Side-chain recognition between a minibinder and trehalose 6-phosphate phosphatase

The target is trehalose 6-phosphate phosphatase from Nocardioidaceae.

Target sequence: MGSMSLPAVLEPHPRTDAGASALASLLADPEQAMLAFDFDGTLAPIVDDPEHAHASARSVDALERIGPCVGKIAVVTGRPVETALRLGGFADREGLSRMTILGQYGAERWDAETRESSVPPPPEAVALVRAEIPALLARLGIEEARLEDKGRAVVVHTRGLADPASAQDLLAEPLAELARLHGLSAEHGRYVVEVRDSSVDKGAALRGLVTETGTRTIVYAGDDLGDLPAYAALKNMRAHGAAEVMLIAVASDEQRALMPRADLVVHGPEELAGWLERLADALGC

Starting minibinder sequence: MTFEEKVKWVKEVYNYFKYLKADKPEEFVDVVADIGDYEEILKVLEEAGIKDEKIIKYLKERI

Backbone model:
């Protein structure tokens, strides 16, 4: 296919009419577009040691080519900004001057243009709940549970107890109520209950950035269930005519849950990198 | 997606969100909204064995 056929250059193509329309709009008016990405499993592989999960050099190089052409590049991640900057190698890249990193689901922010970070202090409510947890554990008869202070969250670990699952079940409602009284939410993992401000998620973070920048074409790539709130926020914008949207699922054998909701599927971070290289070519960047 | 695929997918999504956003039924529904209308979502939840009273009430009130 020759240079006059943009769809052939950008294989794989979106499998939906809405995705194809968004891609066409991106190519026609890239200054009105935002390209937004999860980090882990999307720009970076999932590896055994998360402190060594560096972003694909191919993806970062492609984004540096694309950056001057589009209105915004965003990274939206559960990682702290400091970690995303280190593992991504995004700082001091000339072509990434329009990048924003929304870290810890939007609680932290870094802007490449200003090189400034916003890492506000943790909510006071977290410290208040943390102070009340020992008494709660004593009342429940599980005072041996381990308390972890993460600053913006407090976590109760039941793994070290005789029956961790039963202890977590016992803790679930009382800790959720304590959290609620302080305007926080209790979230459950395997043998943990974590209390934090759950008003911050990838969907809320991304919606805020889209509103701020006024971009009208949004591409979002993610790989796991934590990206579904971003998907939902963008689909809502698309359904209400606020933006054209293309959703990319970065699929793997272990994580395929985004595929039914995506406009475009790529298989792994390296296939995403290749697609970004071809996008840079199509944009003439 | 077939009905059976929707049931499997919604189970996986629910297990993720019940650990993260237990008190936000509207956000769960938004995440799965494009599998069908609220009546179909309710049927999928019933087949999946998901008995979350907040989500079920949210859907039933808006049918």
């Amino acid at each position: 296919m020759g240079s006059m056929s943009l769809p052939a250059v950008l294989e794989p193509h979106p499998r939906t009419d809405a995705g194809a329309s968004a891609l066409a709009s991106l190519l026609a008016d890239p200054e009105q577009a935002m390209l937004a990405f999860d980090f882990d499993g999307t720009l970076a592989p999932i590896v055994d040691d998360p402190e060594h999960a560096h972003a694909s050099a191919r993806s970062v190089d492609a984004l540096e080519r694309i950056g001057p052409c589009v209105g915004k590049i965003a990274v939206v991640t559960g990682r702290p900004v400091e970690t995303a900057l280190r593992l991504g190698g995004f700082a001091d890249r000339e072509g990434l001057s329009r990048m924003t990193i929304l870290g810890q689901y939007g609680a932290e922010r870094w802007d490449a243009e200003t090189r400034e970070s916003s890492v506000p202090p943790p909510p006071e409510a977290v410290a208040l709940v943390r102070a009340e947890i020992p008494a709660l554990l004593a009342r429940l008869g599980i005072e041996e549970a381990r308390l972890e202070d993460k600053g913006r969250a407090v976590v109760v670990h039941t793994r070290g107890l005789a029956d961790p699952a039963s202890a977590q079940d016992l803790l679930a409602e009382p800790l959720a109520e304590l959290a609620r009284l302080h305007g926080l939410s209790a979230e459950h993992g395997r043998y943990v209950v974590e209390v934090r401000d759950s008003s911050v998620d990838k969907g809320a973070a991304l919606r805020g950035l889209v509103t701020e920048t006024g971009t009208r074409t949004i591409v979002y790539a993610g790989d796991d269930l934590g990206d579904l709130p971003a998907y939902a926020a963008l689909k809502n914008m698309r359904a209400h005519g606020a933006a054209e949207v293309m959703l990319i699922a970065v699929a793997s054998d272990e994580q395929r849950a985004l595929m039914p909701r995506a406009d475009l599927v790529v298989h792994g971070p390296e296939e995403l990198a290749g697609w970004l290289e071809r996008l840079a070519d199509a944009l003439g960047c | 997606m077939t009905f059976e695929e929707k049931v499997k997918w919604v189970k996986e999504v629910y297990n993720y969100f019940k650990y993260l956003k237990a008190d936000k039924p509207e956000e769960f529904v938004d995440v799965v909204a494009d599998i069908g209308d609220y009546e179909e979502i309710l049927k999928v939840l019933e087949e999946a064995g998901i008995k979350d009273e907040k989500i079920i009430k949210y859907l039933k009130e808006r049918i």

All structures and binding effects described here are predicted by computation, and none is measured in a laboratory.

The first variant combines the binder edits Glu12Lys and Val31Met, and it underperforms the starting design by a wide margin in silico. Originally, Glu12 in the first helix only grazes the target, while Val31 in the second rests against target Leu228. The variant has no dependable modelled placement, so its contacts cannot explain the loss.

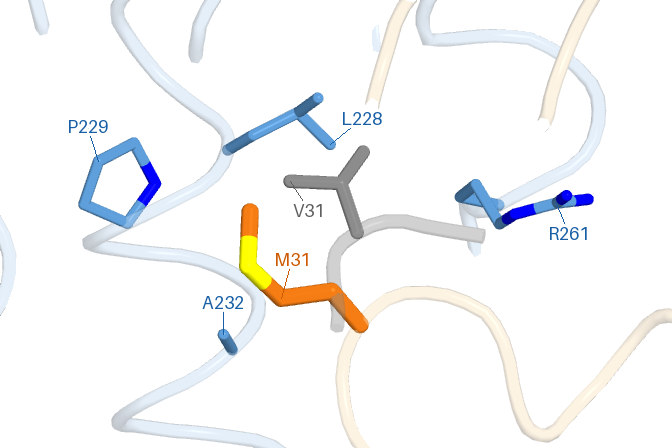
Val31Met near target Leu228, Pro229, Ala232 and Arg261, with the old side chain gray, the new one orange and target residues blue. Each close-up shows one of several predicted models, with close polar atoms joined by dashes; the text follows the consensus of the predictions, so the two can differ.

Leu20Phe with Val31Asn is predicted to weaken binding greatly. In the starting design, Leu20 lies against target Glu187. No reliable complex emerges for the variant, but placing a polar amide beside target Leu228 plausibly sacrifices the hydrophobic contact that Val31 provides.

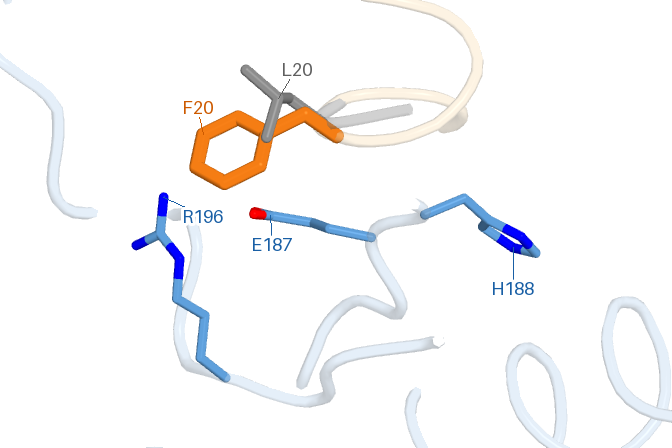
Leu20Phe overlaid on the earlier pose, near target Glu187, His188 and Arg196.

Tyr16His with Val31Met outperforms the starting design in silico and becomes the working design. Tyr16 lay against target Leu225 and Gly226, hydrogen-bonding to the latter's backbone. His16 keeps the Leu225 contact but hydrogen-bonds to target Glu187 and the backbone of His188. Met31 reaches target Pro229 as well as Leu228, and binder Leu20 gains a backbone hydrogen bond to target Ala186. Closer pairing with this target strand may underlie the gain, though neither edit is tested alone.

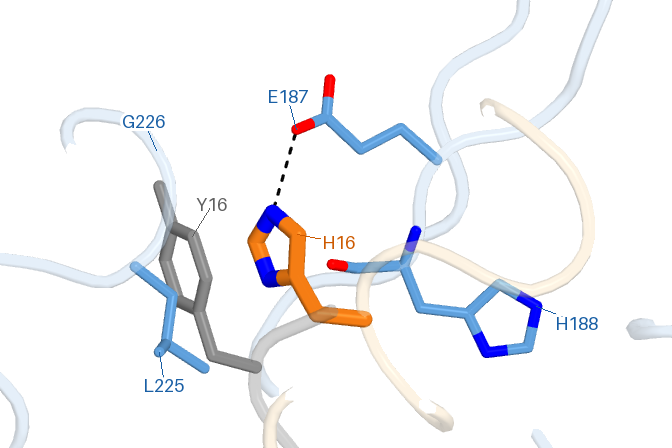
Tyr16His among target Glu187, His188, Leu225 and Gly226.

Together, Phe17Leu and Tyr19Ser are predicted to be severely damaging. In the working design, Phe17 covers target Leu225, Leu228 and Pro229, while Tyr19 contacts target Ala176 and Ala186 and hydrogen-bonds to Glu173. The variant's position is uncertain, but exchanging both rings for smaller side chains probably leaves too little contact surface.

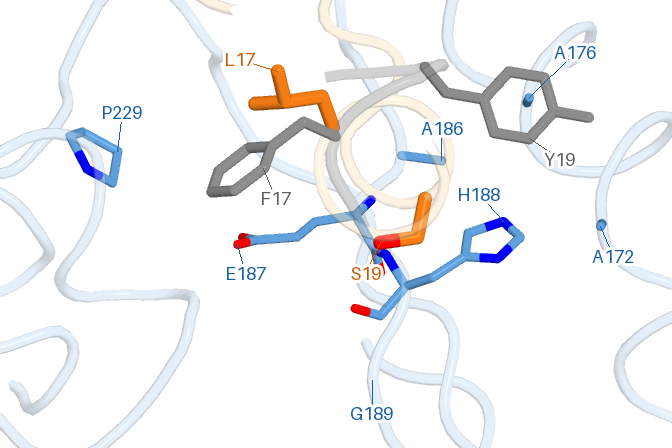
Tyr19Ser and Phe17Leu overlaid on the earlier pose, near target Ala176, Ala186, His188 and Pro229.

The next variant carries Asn15Asp, Leu20Pro, Lys24Pro and Asp30His, and it underperforms badly in silico, with no settled binding arrangement. Asn15 and Asp30 are peripheral, but Leu20 hydrogen-bonds to the backbone of target Ala186, and Lys24, in a loop, to that of Ser198. Proline lacks a backbone NH and distorts helices, making Leu20Pro a likely contributor.

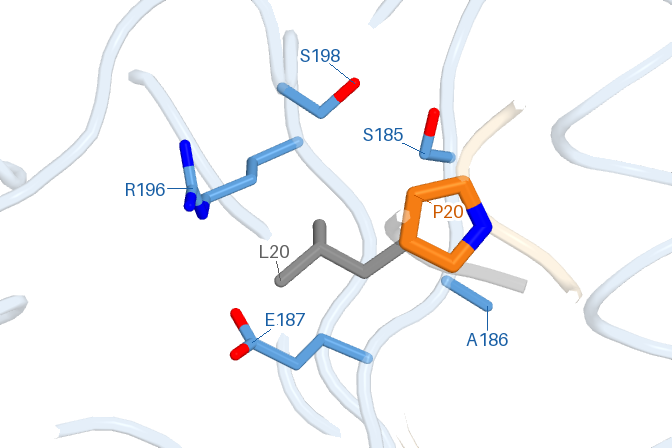
Leu20Pro beside target Ser185, Ala186, Glu187, Arg196 and Ser198.

For Trp9Leu with His16Ile, the prediction is much weaker binding. Trp9 spans target Leu225, Leu228, Ala257 and Arg261, an area leucine is unlikely to cover. Isoleucine, in turn, cannot make histidine's side-chain hydrogen bonds. Either loss could matter, and the variant yields no trustworthy complex to distinguish them.

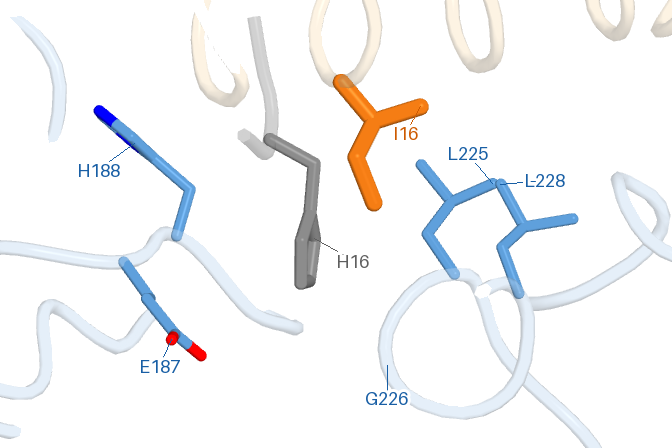
His16Ile near target Glu187, His188, Leu225, Gly226 and Leu228.

Val13Ser paired with Tyr19Phe falls far below the working design in silico, with no clear placement on the target. Serine puts a small polar group where Val13 meets target Leu228, and phenylalanine lacks the hydroxyl with which Tyr19 can bond to target Glu173. Their separate costs are unknown.

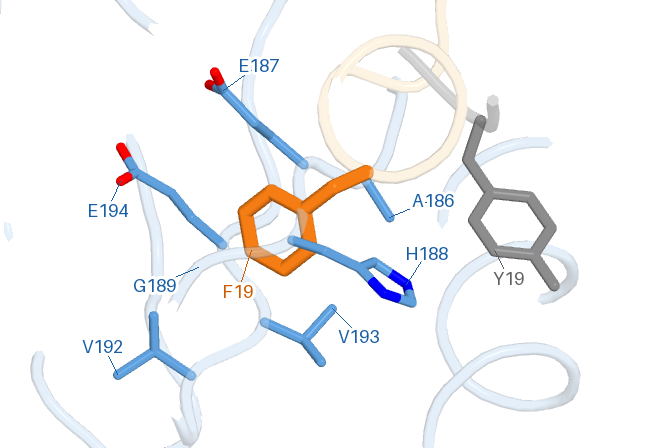
Tyr19Phe overlaid on the earlier pose, near target Ala186, Glu187, His188 and Gly189.

Glu12Arg and Phe17Tyr are jointly predicted to do heavy damage. The interface cannot be modelled with confidence, but tyrosine may introduce a poorly satisfied hydroxyl among target Leu225, Leu228 and Pro229. This is also another failure with a positive charge at binder position 12, whose slight contacts offer no explanation.

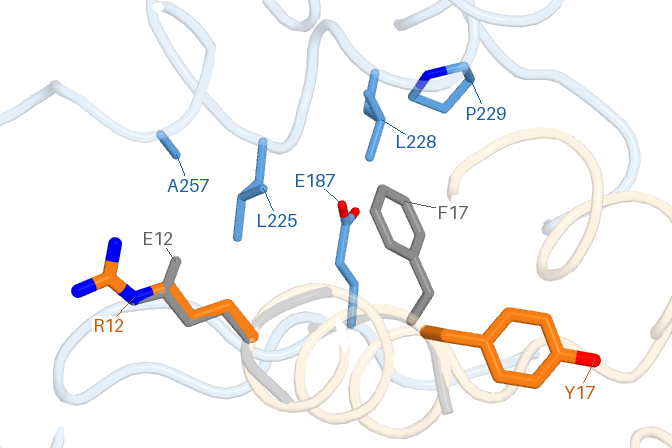
Phe17Tyr and Glu12Arg overlaid on the earlier pose, near target Glu187, Leu225, Leu228, Pro229 and Ala257.

Combining His16Tyr with Phe17Arg is predicted to weaken binding sharply, and no credible complex results. The reversion removes the histidine that bonds to target Glu187, while arginine brings a charge onto the hydrophobic patch beneath Phe17. Burying that charge would probably be costly.

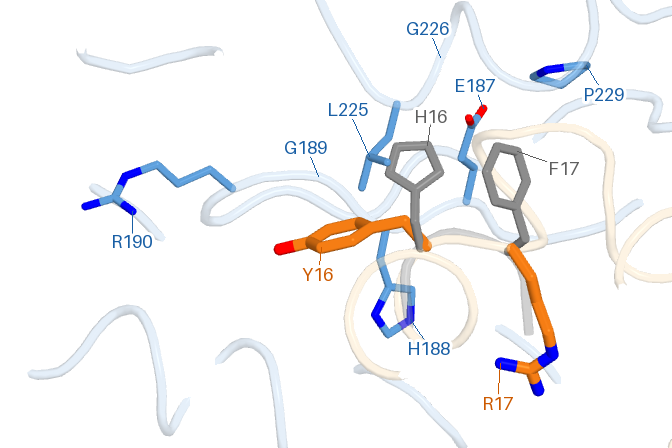
His16Tyr and Phe17Arg overlaid on the earlier pose, near target Glu187, His188, Leu225 and Pro229.

Leu20Phe with Val32Ile is predicted to be advantageous, and both edits enter the working design. Phe20 retains leucine's backbone bond to target Ala186 and its contacts with Glu187, Arg196 and Ser198, while extending over Ser185 and Ala186. Binder position 32 makes no lasting target contact either way, so the broader ring is the likelier contributor. The gain comes despite losing hydrogen bonds from Tyr19 to target Glu173 and from Lys24 to target Ser198. It also casts suspicion on Val31Asn in the earlier Leu20Phe variant.

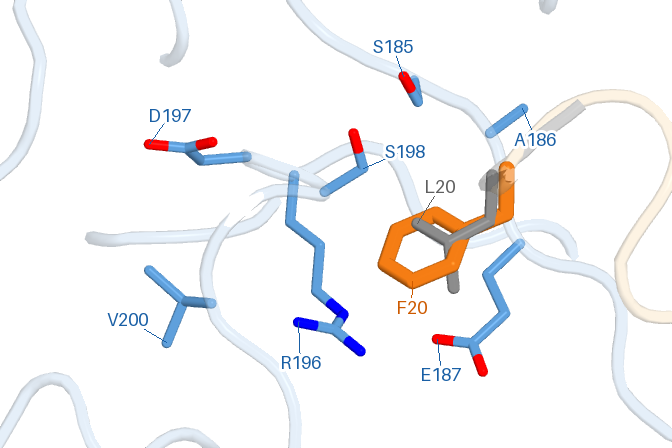
Leu20Phe against target Ser185, Ala186, Glu187, Arg196 and Ser198.

A variant bearing Lys21Leu, Glu27Lys, Met31Trp and Glu46Lys is predicted to strengthen binding, and all four edits are carried forward. Leu21 gives up lysine's salt bridge to target Asp201, but Lys27 forms its own, replacing a glutamate that sat unfavorably near that acid. Binder Lys24 takes over the hydrogen bonding to target Ser198 from Lys21. Trp31 keeps methionine's contacts with target Leu228 and Pro229 and adds Asp201 and Ala232, while binder position 46 stays outside the interface. Better charge pairing and wider coverage may both help.

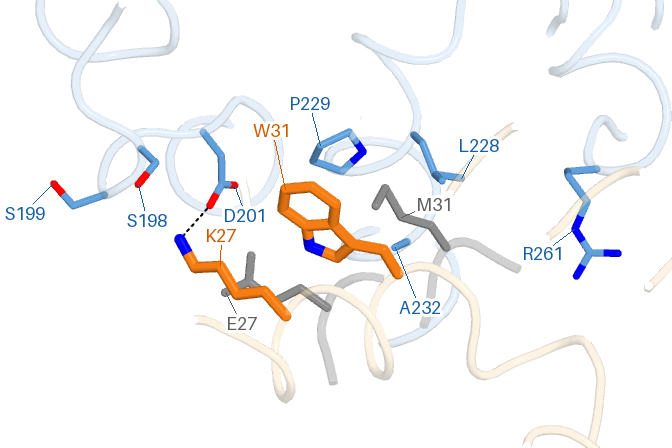
Met31Trp and Glu27Lys near target Asp201, Leu228, Pro229 and Ala232.

With Asn15His and Asp34Tyr, the design underperforms markedly in silico. His15 makes fuller contact with target His188, and Tyr34 lies against target Lys235, Pro260 and Arg261. However, the salt bridges from Asp34 to Lys235 and Arg261 disappear, and binder Trp31 loses contact with target Asp201. The added surface apparently cannot replace the charge pairing.

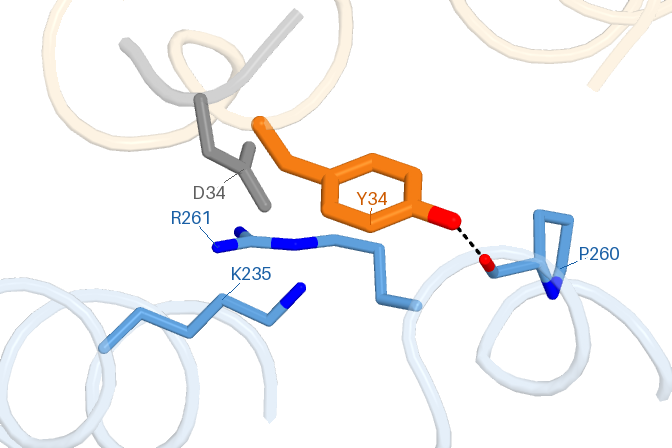
Asp34Tyr beside target Lys235, Pro260 and Arg261.

Phe20Asn with Lys24Leu is predicted to be highly damaging. Asn20 hydrogen-bonds to the backbone of target Ala186 and Glu187 but abandons the ring's contacts with Ser185, Arg196 and Ser198. Leu24 loses lysine's hydrogen bonds to target Ser198 and finds no steady partner. The new polar contacts seem a poor exchange for these losses.

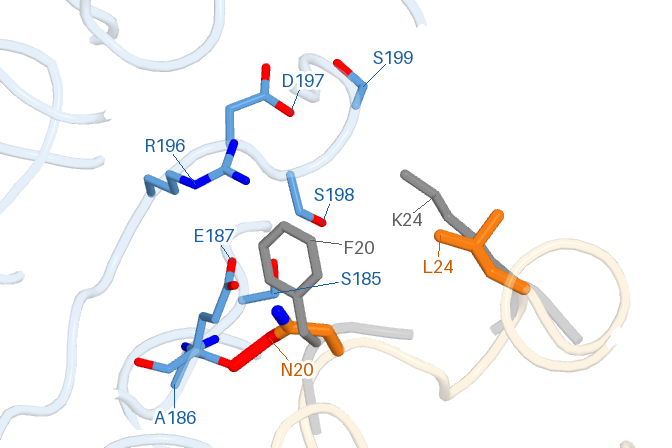
Phe20Asn and Lys24Leu near target Ala186, Glu187, Arg196 and Ser198.

Phe20Met and Asp34Glu together are predicted to weaken binding substantially. Glu34 preserves the salt bridges to target Lys235 and Arg261, and Met20 keeps the backbone bond to target Ala186 but no longer reaches Arg196. Binder Met1 also leaves target Pro260, and binder Trp9 loses its hydrogen bond to target Ala257. These conservative edits may shift the binder's seating, though the contacts only partly explain so large a drop.

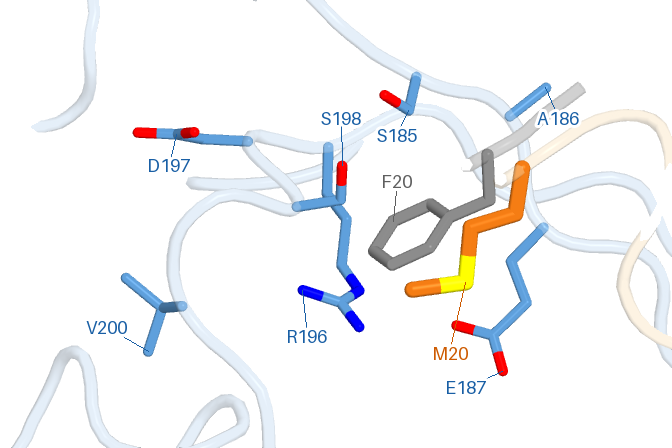
Phe20Met near target Ser185, Ala186, Glu187, Arg196 and Ser198.

The best design overall carries Tyr16His, Leu20Phe, Lys21Leu, Glu27Lys, Val31Trp, Val32Ile and Glu46Lys relative to the start. It far outperforms the starting design in silico, with a confidently modelled interface.

Final minibinder sequence: MTFEEKVKWVKEVYNHFKYFLADKPEKFVDWIADIGDYEEILKVLKEAGIKDEKIIKYLKERI

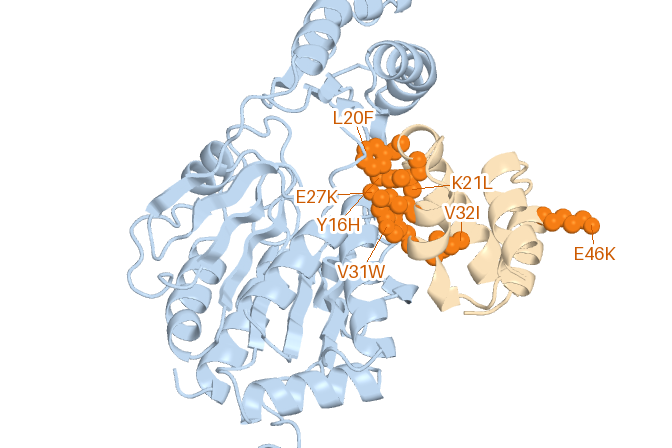
The final complex, with the target pale blue, the binder pale orange and side chains that differ from the start as orange spheres.

The predictions favor covering the target's hydrophobic patch around Leu225, Leu228 and Pro229 with binder Trp9, Val13, Phe17 and a large nonpolar residue at position 31. Along the target strand from Ser185 to His188, they favor a hydrogen-bonding histidine at binder position 16 and aromatic rings at 19 and 20. Around these, the preferred polar pairs are binder Lys24 with target Ser198, binder Lys27 with target Asp201, and binder Asp34 with target Lys235 and Arg261.

Because edits always come in groups, the rules for single positions remain inferences. The predictions argue against shrinking the aromatic side chains, putting polar groups on the hydrophobic patch, placing proline in the first helix, facing target Asp201 with an acid or removing the negative charge at binder position 34.